# Reading a nanobody interface on a RelE/ParE family toxin

The binder covers a mixed surface on a type II toxin-antitoxin system RelE/ParE family toxin: strands bearing acidic and aromatic side chains, a loop displaying a glutamate and a tryptophan, and a basic stretch of helix. Nothing here has been measured, as all structures and effects on binding are computed predictions.

Target sequence: MNWNIEYSKRANDFIEEHGIRERVRESIKNFILKITGLNINIDVKKLKGEWAGYYRIRKGKIRIILNPSIESKSIFVDVVDFRGNVYK

Starting nanobody: QVQLVESGGGLVQPGGSLRLSCAASGFTFTSNRIRSMGWFRQAPGQGLEAVAAIQLRRGYTYYADSVKGRFTISRDNSKNTLYLQMNSLRAEDTAVYYCAASRSLRLYEPDYADYWGQGTLVTVSS

Folding the sequences together gives this model.
Amino acid sequence: MNWNIEYSKRANDFIEEHGIRERVRESIKNFILKITGLNINIDVKKLKGEWAGYYRIRKGKIRIILNPSIESKSIFVDVVDFRGNVYK
Amino acid sequence: QVQLVESGGGLVQPGGSLRLSCAASGFTFTSNRIRSMGWFRQAPGQGLEAVAAIQLRRGYTYYADSVKGRFTISRDNSKNTLYLQMNSLRAEDTAVYYCAASRSLRLYEPDYADYWGQGTLVTVSS
């Protein structure tokens, strides 16, 4: 659990506005467990195109778009929002 | 400490061209700490408008509809410098142009930006 997690300004603002920090942290913890070898069931998709290298995680209504680095044990959380929203 | 310094602004006639430069220091374009850079502009009495952005790692670009086909964003990693080539300039392109950098992959609105330059004035006038 010695991963460094950093958030974009907009992702952090969304988390604070909606009071969902612990739910987001739990989702990221489960993502870390999955990519480091645990066989767990999470809703994750590897993204393509301009988002290549990023993953989308969904848990309930929460959507997270993040960029992991296993080598540096770090995660950058670029987007946090609710599912079904159109980014603008 | 991150610094962005714009240059290349000035007075130009309609239909003319300018190239803006943004010299970056405090990070390298290849470090994956800053993930996008871009240009914003502010005309007199107007808010900030995103003009163009580029993702530093993969080179994906964004252009505002008003500048598509006329403006080109690019960078030179060895010089740690971002560019905006502005062709076919129009009076409505008159603005202060700002270089911006972001830790986010997206730089489509001002609140994505983490760092700002001080701006360079472009005046398009007869």

Numbering runs sequentially along each chain and follows no antibody scheme. Every edit is made to the binder, and each variant is compared with the template, the best design so far.

## CDR2 and the middle of CDR3

The binder's Arg58 rests against target Ala52, while its Leu105 nestles against target Trp51 and Tyr54 and makes a backbone hydrogen bond to Asp78. Is the interaction likely to be reinforced by Arg58→Val/Leu105→Phe?

No, it is likely to be greatly undermined. No reliable pose emerges. Phenylalanine may be too bulky for leucine's place, although either edit could be responsible.

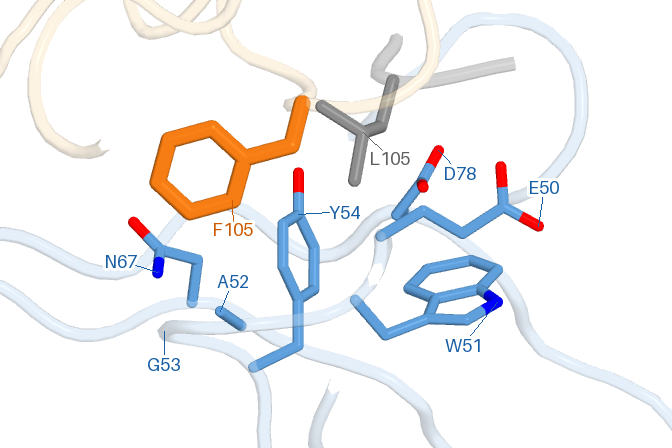
Leu105→Phe is shown with the old side chain gray, the new one orange, and target residues including Trp51, Tyr54 and Asp78 blue. Here and below, any dashes link polar atoms that lie close in one sampled model; the description keeps to bonds found in a majority of the models.

Binder Arg58 touches target Ala52, whereas Pro110 in CDR3 has no stable partner. Will the target be bound less tightly after Arg58→Asn/Pro110→Ala?

No, tighter binding is predicted, and this becomes the template. Binder Asn58 and Arg57 hydrogen-bond to the target backbone at Glu50 and Ala52 respectively, and binder Arg106 gains a salt bridge to Glu50. This hold on the loop may outweigh contacts lost with target Asp78, Tyr87 and Arg10.

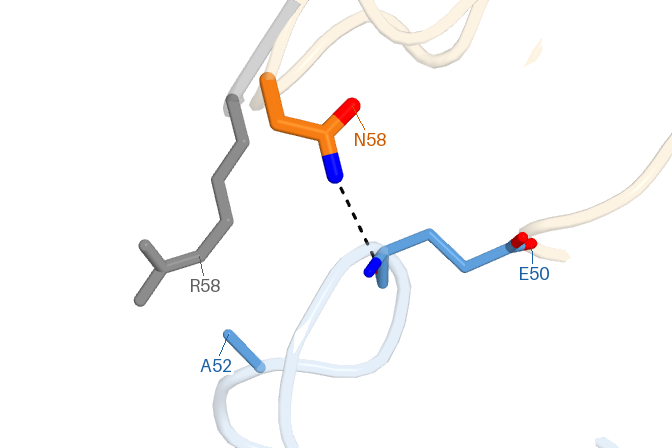
Arg58→Asn appears beside target Glu50 and Ala52.

Tyr60 in CDR2 lies against target Glu50, and Ser104 in CDR3 grazes target Ser8, Phe76 and Asp78. How would Tyr60→Arg/Ser104→Tyr change the binder's engagement?

It sharply weakens predicted engagement, leaving the binder's placement uncertain. Losing the ring at 60 or crowding the strands at 104 could explain this.

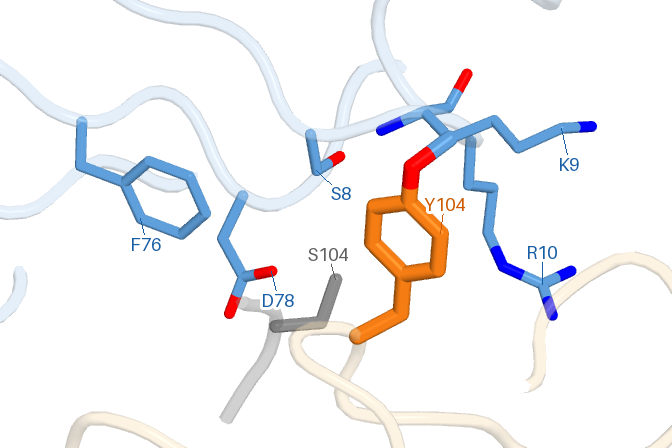
Ser104→Tyr is drawn with target Ser8, Phe76 and Asp78.

Binder Arg57 bonds to the backbone of target Ala52, Tyr60 meets target Glu50, and Ser104 skims the strands. Is the interaction likely to be reinforced by Arg57→Asn/Tyr60→Ser/Ser104→Ala?

No, it is likely to be severely undermined, and no dependable complex is modelled. Shortening these side chains together may remove too much contact.

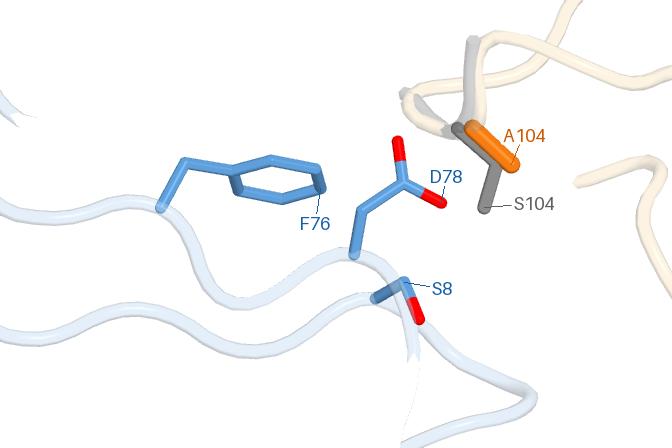
Ser104→Ala is overlaid on the template's pose near target Ser8, Phe76 and Asp78.

Arg33 in CDR1 makes no lasting contact, binder Tyr60 leans on target Glu50, and Glu109 in CDR3 brushes target Arg10. Will the target be bound less tightly after Arg33→Tyr/Tyr60→Phe/Glu109→Arg?

No, it is expected to be held more tightly, and all three edits are carried forward. Phe60 keeps the Glu50 contact, suggesting that the hydroxyl is dispensable. Tyr33 and Arg109 find no steady partners, so the contacts leave the gain unexplained.

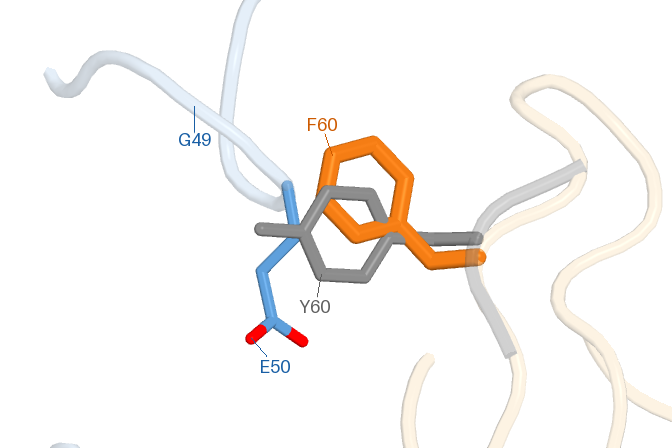
Tyr60→Phe is shown beside target Gly49 and Glu50.

Binder Phe60 covers target Glu50, while binder Asn32 and Tyr108 only just reach target Asn67 and Glu50 respectively. How would Asn32→Thr/Phe60→Asn/Tyr108→Val change engagement?

It weakens modelled engagement. Asn60 merely grazes Glu50, Thr32 and Val108 lack stable contacts, and binder Asn58 loses its hydrogen bond. Poorer packing against the target loop is a plausible cause.

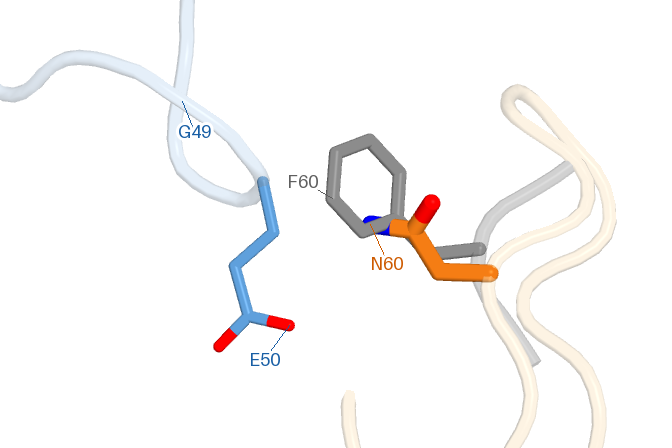
Phe60→Asn is drawn with target Gly49 and Glu50.

## CDR3 across the strands and loop

Binder Arg103 forms a salt bridge with target Glu6 and lies on Phe76. Binder Ser104 lightly touches the strands and target Arg10, which binder Tyr112 both presses against and hydrogen-bonds to. Is the interaction likely to be reinforced by Arg103→Thr/Ser104→Arg/Tyr112→Phe?

No, it is likely to be much weaker, with no trustworthy pose. Threonine cannot replace the salt bridge and phenylalanine lacks tyrosine's hydroxyl, so several losses may add up.

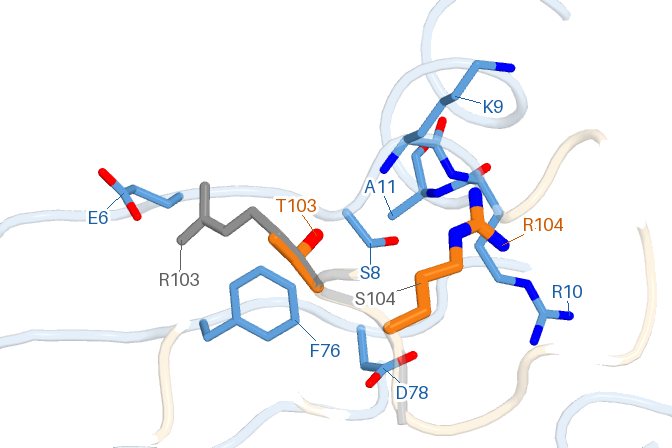
Arg103→Thr/Ser104→Arg appears with target Glu6, Arg10, Phe76 and Asp78.

In CDR3, Arg103 engages target Glu6 and Phe76, Leu105 meets target Trp51, Tyr54 and Asp78, and Tyr108 brushes target Glu50. Will the target be bound less tightly after Arg103→Phe/Leu105→Lys/Tyr108→Asn?

Yes, far less tightly by prediction, and the binder cannot be placed reliably. Removing a paired charge and putting a new one against aromatic rings may both be costly.

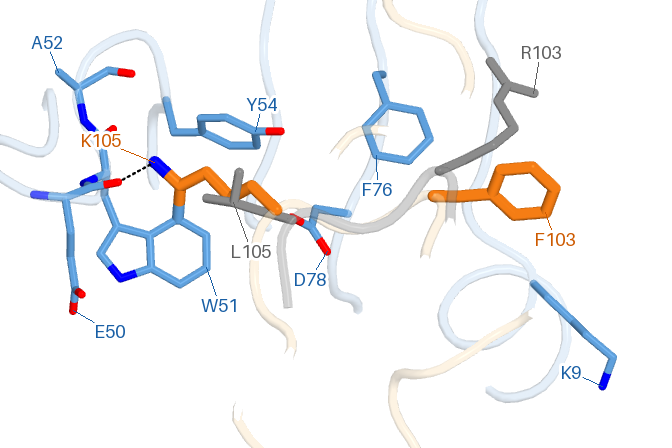
Arg103→Phe/Leu105→Lys is shown with target Trp51, Tyr54, Phe76 and Asp78.

Binder Arg57 bonds to the target backbone at Glu50 and Ala52. Binder Arg106 pairs with Glu50 and lies on target Trp51, while binder Tyr108 grazes Glu50. How would Arg57→Ser/Arg106→Ile/Tyr108→Arg change engagement?

It weakens computed engagement. Ser57 loses contact, Ile106 sits against Glu50 and Trp51, and Arg108 takes over the salt bridge. Isoleucine may be an imperfect substitute on the tryptophan, though hydrogen bonds also shift elsewhere.

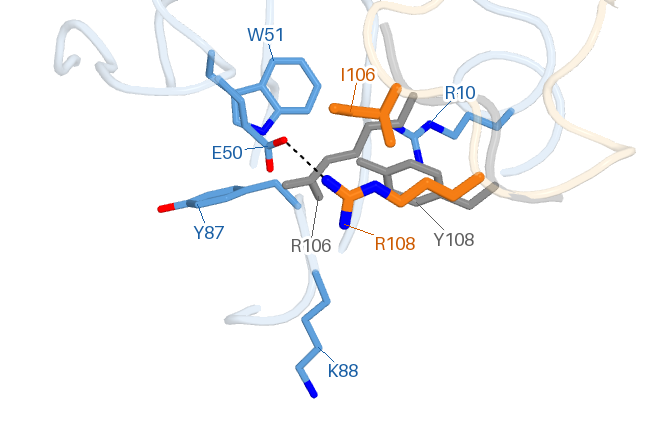
Arg106→Ile/Tyr108→Arg is drawn near target Glu50 and Trp51.

## CDR1 and the target's Phe76

Binder Arg35 rests on target Phe76, Arg106 holds target Glu50 and Trp51, and Tyr108 skims Glu50. Is the interaction likely to be reinforced by Arg35→Ser/Arg106→Lys/Tyr108→Phe?

No, it is likely to be heavily undermined. Lys106 preserves both contacts, Phe108 has no steady partner, and Ser35 trades Phe76 for a hydrogen bond to target Tyr54. That trade is a reasonable suspect, since arginine can lie flat across an aromatic ring.

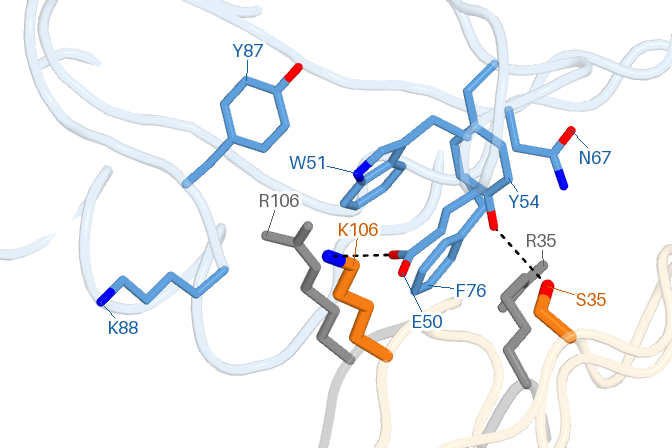
Arg35→Ser/Arg106→Lys appears with target Glu50, Trp51, Tyr54 and Phe76.

With binder Arg35 on target Phe76 and binder Tyr112 bonded to target Arg10, will the target be bound less tightly after Arg35→Gly/Tyr112→Gln?

Yes, much looser binding is predicted. Neither new residue keeps a stable contact. Hydrogen bonds gained elsewhere, to target Asn67 and Asp78, apparently cannot replace the lost packing.

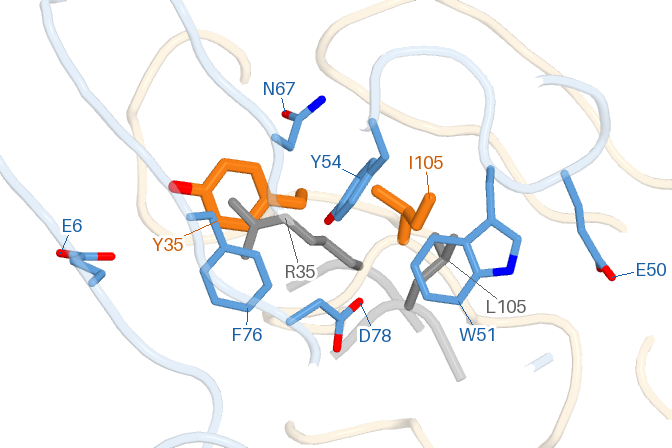
Arg35→Tyr/Leu105→Ile is shown with target Trp51, Tyr54, Phe76 and Asp78.



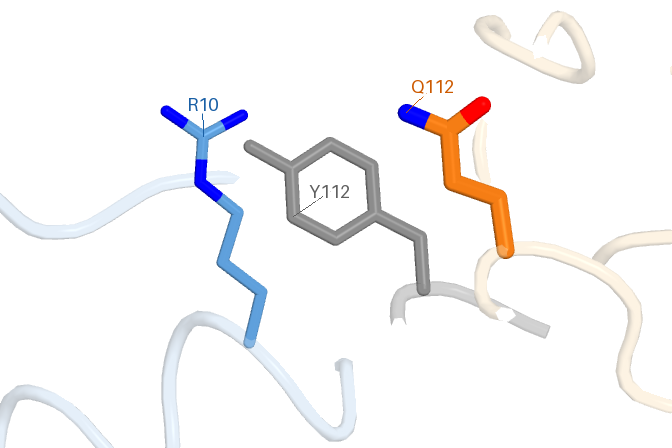
Tyr112→Gln is drawn beside target Arg10.

The variant tried just before that one starts from the same template, with binder Arg35 on target Phe76, Leu105 at target Trp51, Tyr54 and Asp78, and Tyr108 brushing target Glu50. How would Arg35→Tyr/Leu105→Ile/Tyr108→Phe change engagement?

It greatly weakens predicted engagement, and no convincing pose results. Tyrosine may not reproduce arginine's fit, and isoleucine's branching near the backbone may disturb CDR3.

Binder Asn32 grazes target Asn67, Arg35 covers target Phe76, and Asn58 bonds to the backbone of target Glu50. Is the interaction likely to be reinforced by Asn32→His/Arg35→Leu/Asn58→Phe?

No, it is likely to be badly undermined, with the pose left uncertain. Leucine lacks arginine's reach and phenylalanine lacks asparagine's amide, and either could matter.

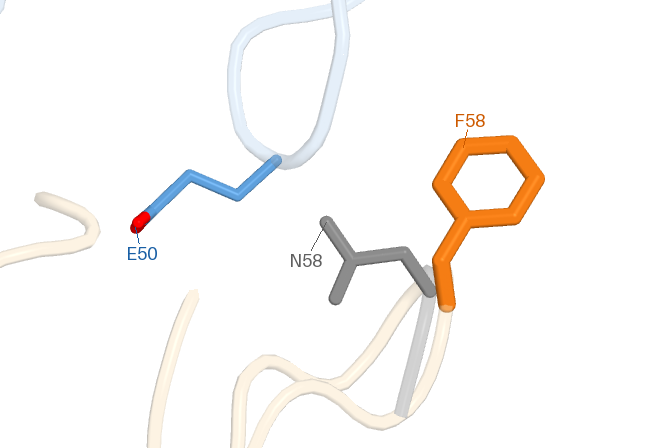
Asn58→Phe is overlaid on the template's pose beside target Glu50.

Binder Arg35 lies on target Phe76, while binder Tyr108 hardly reaches target Glu50. Will the target be bound less tightly after Arg35→Met/Tyr108→His?

Yes, far less tightly in the prediction, which gives no reliable placement. A long, greasy chain at 35 seems insufficient, although the histidine may share the blame.

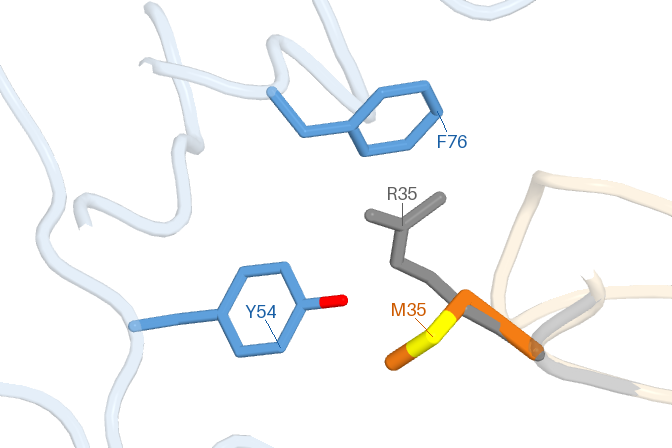
Arg35→Met is overlaid on the template's pose near target Tyr54 and Phe76.

## From the target's loop to its helix

Binder Arg57 bonds to the target backbone at Glu50 and Ala52. In CDR3, Leu107 has no lasting contact and Ala113 brushes target Lys9. How would Arg57→Lys/Leu107→Gly/Ala113→Ile change engagement?

It strengthens predicted engagement, making this the template. Lys57 and Gly107 have no steady partners, and Ile113 still only brushes Lys9. Binder Ser104 regains a hydrogen bond to target Asp78, and binder Gln55 shifts its bond to the backbone of Glu50. Meanwhile, binder Asn58 and Arg106 release Glu50, and binder Arg109 nears the like-charged target Arg10. Glycine may let CDR3 settle differently, but no edit can be credited alone.

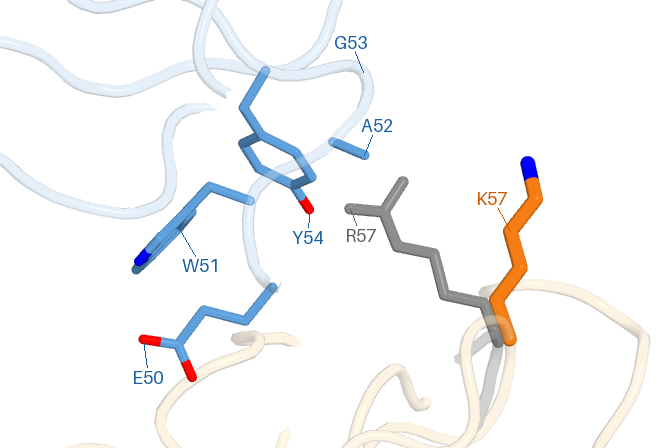
Arg57→Lys appears with target Glu50, Trp51 and Ala52.

Binder Phe60 now covers target Gly49 and Glu50, and binder Arg106 lies against target Trp51 and Val79. Is the interaction likely to be reinforced by Phe60→Tyr/Arg106→Phe?

No, it is likely to be greatly undermined. Both residues keep their partners, and Phe106 also meets target Asp78. The contacts explain little, though replacing a positive charge with a ring beside that acid may be unfavorable.

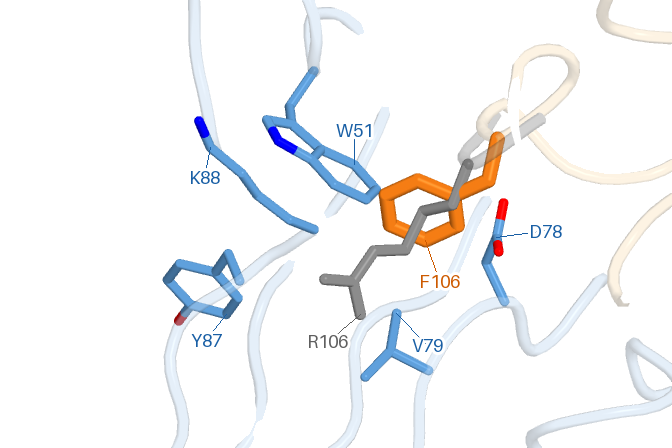
Arg106→Phe is drawn with target Trp51, Asp78 and Val79.

With binder Arg106 on target Trp51 and Val79, and binder Ile113 grazing target Lys9, will the target be bound less tightly after Arg106→Asn/Ile113→Asp?

Yes, a much weaker hold is expected. Asn106 scarcely reaches Trp51, Asp113 has no stable contact, and some packing against target Ser8 and Arg10 disappears. Asparagine is probably too short to stand in for arginine.

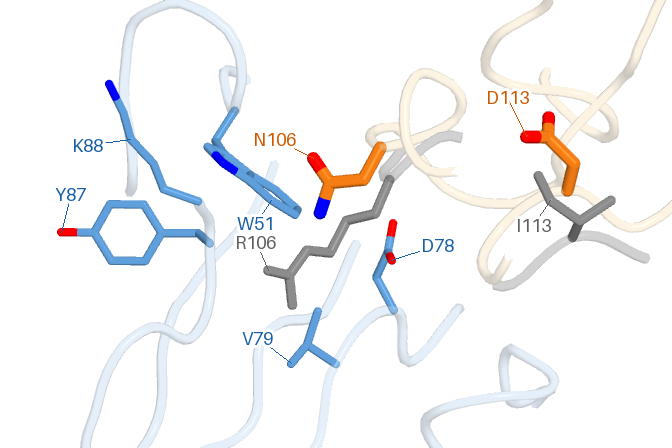
Arg106→Asn/Ile113→Asp is shown with target Trp51, Asp78 and Val79.

Binder Phe60 rests on target Gly49 and Glu50, and binder Ser104 hydrogen-bonds to target Asp78. How would Phe60→Tyr/Ser104→Leu change engagement?

It sharply weakens modelled engagement, leaving no dependable pose. Tyrosine at 60 permits a pose in other designs, so suspicion falls on leucine, which adds bulk and removes serine's hydroxyl.

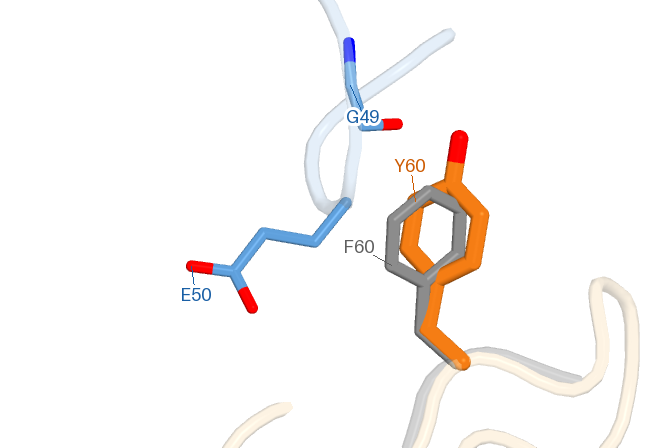
Phe60→Tyr is overlaid on the template's pose beside target Gly49 and Glu50.

Binder Phe60 meets target Gly49 and Glu50, Tyr108 lacks a steady partner, and Tyr112 lies against target Ser8 and Arg10. Is the interaction likely to be reinforced by Phe60→Leu/Tyr108→Trp/Tyr112→Lys?

No, it is likely to be severely undermined, and the pose is unresolved. Losing the contacting rings and bringing lysine toward the basic helix may both contribute.

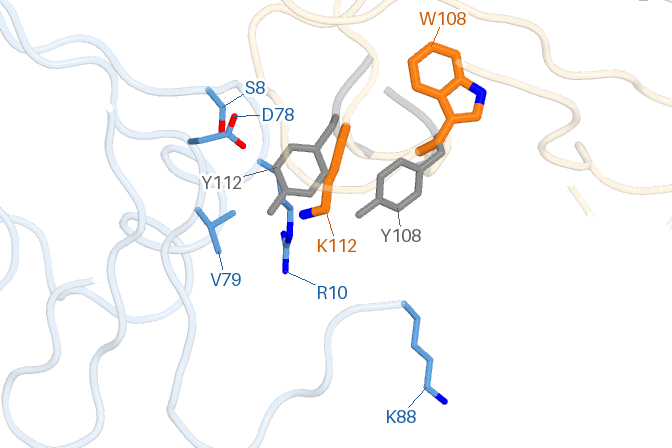
Tyr108→Trp/Tyr112→Lys is overlaid on the template's pose with target Ser8, Arg10, Asp78 and Val79.

## The whole interface

The best design carries Arg33→Tyr/Arg57→Lys/Arg58→Asn/Tyr60→Phe/Leu107→Gly/Glu109→Arg/Pro110→Ala/Ala113→Ile. It is predicted to bind far better than the starting nanobody, with a confidently modelled interface.

Final sequence: QVQLVESGGGLVQPGGSLRLSCAASGFTFTSNYIRSMGWFRQAPGQGLEAVAAIQLKNGFTYYADSVKGRFTISRDNSKNTLYLQMNSLRAEDTAVYYCAASRSLRGYRADYIDYWGQGTLVTVSS

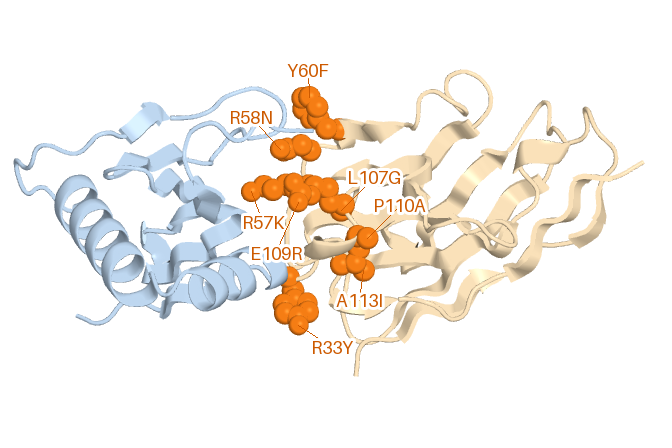
The final complex shows the target in pale blue and the binder in pale orange, with side chains that differ from the start as orange spheres.

The predictions favor an interface built around the binder's CDR3. It offers arginine at 103 for target Glu6 and Phe76, a small serine at 104 for target Asp78, leucine at 105 for target Trp51 and Tyr54, and arginine at 106 for target Trp51 and Val79. Binder Asp111 and Tyr112 meet target Arg10 with an opposite charge and a ring. Outside CDR3, they favor binder Arg35 on target Phe76, with binder Phe60 and Gln55 supplying packing and a hydrogen bond at target Glu50.

Because the edits come in groups, these preferences are inferences. The predictions argue against adding bulk at 104, giving up the ring at 60, or replacing the binder's Arg35, Arg103, Leu105, Arg106 or Tyr112, even with similar side chains. They favor keeping that core and editing the positions around it.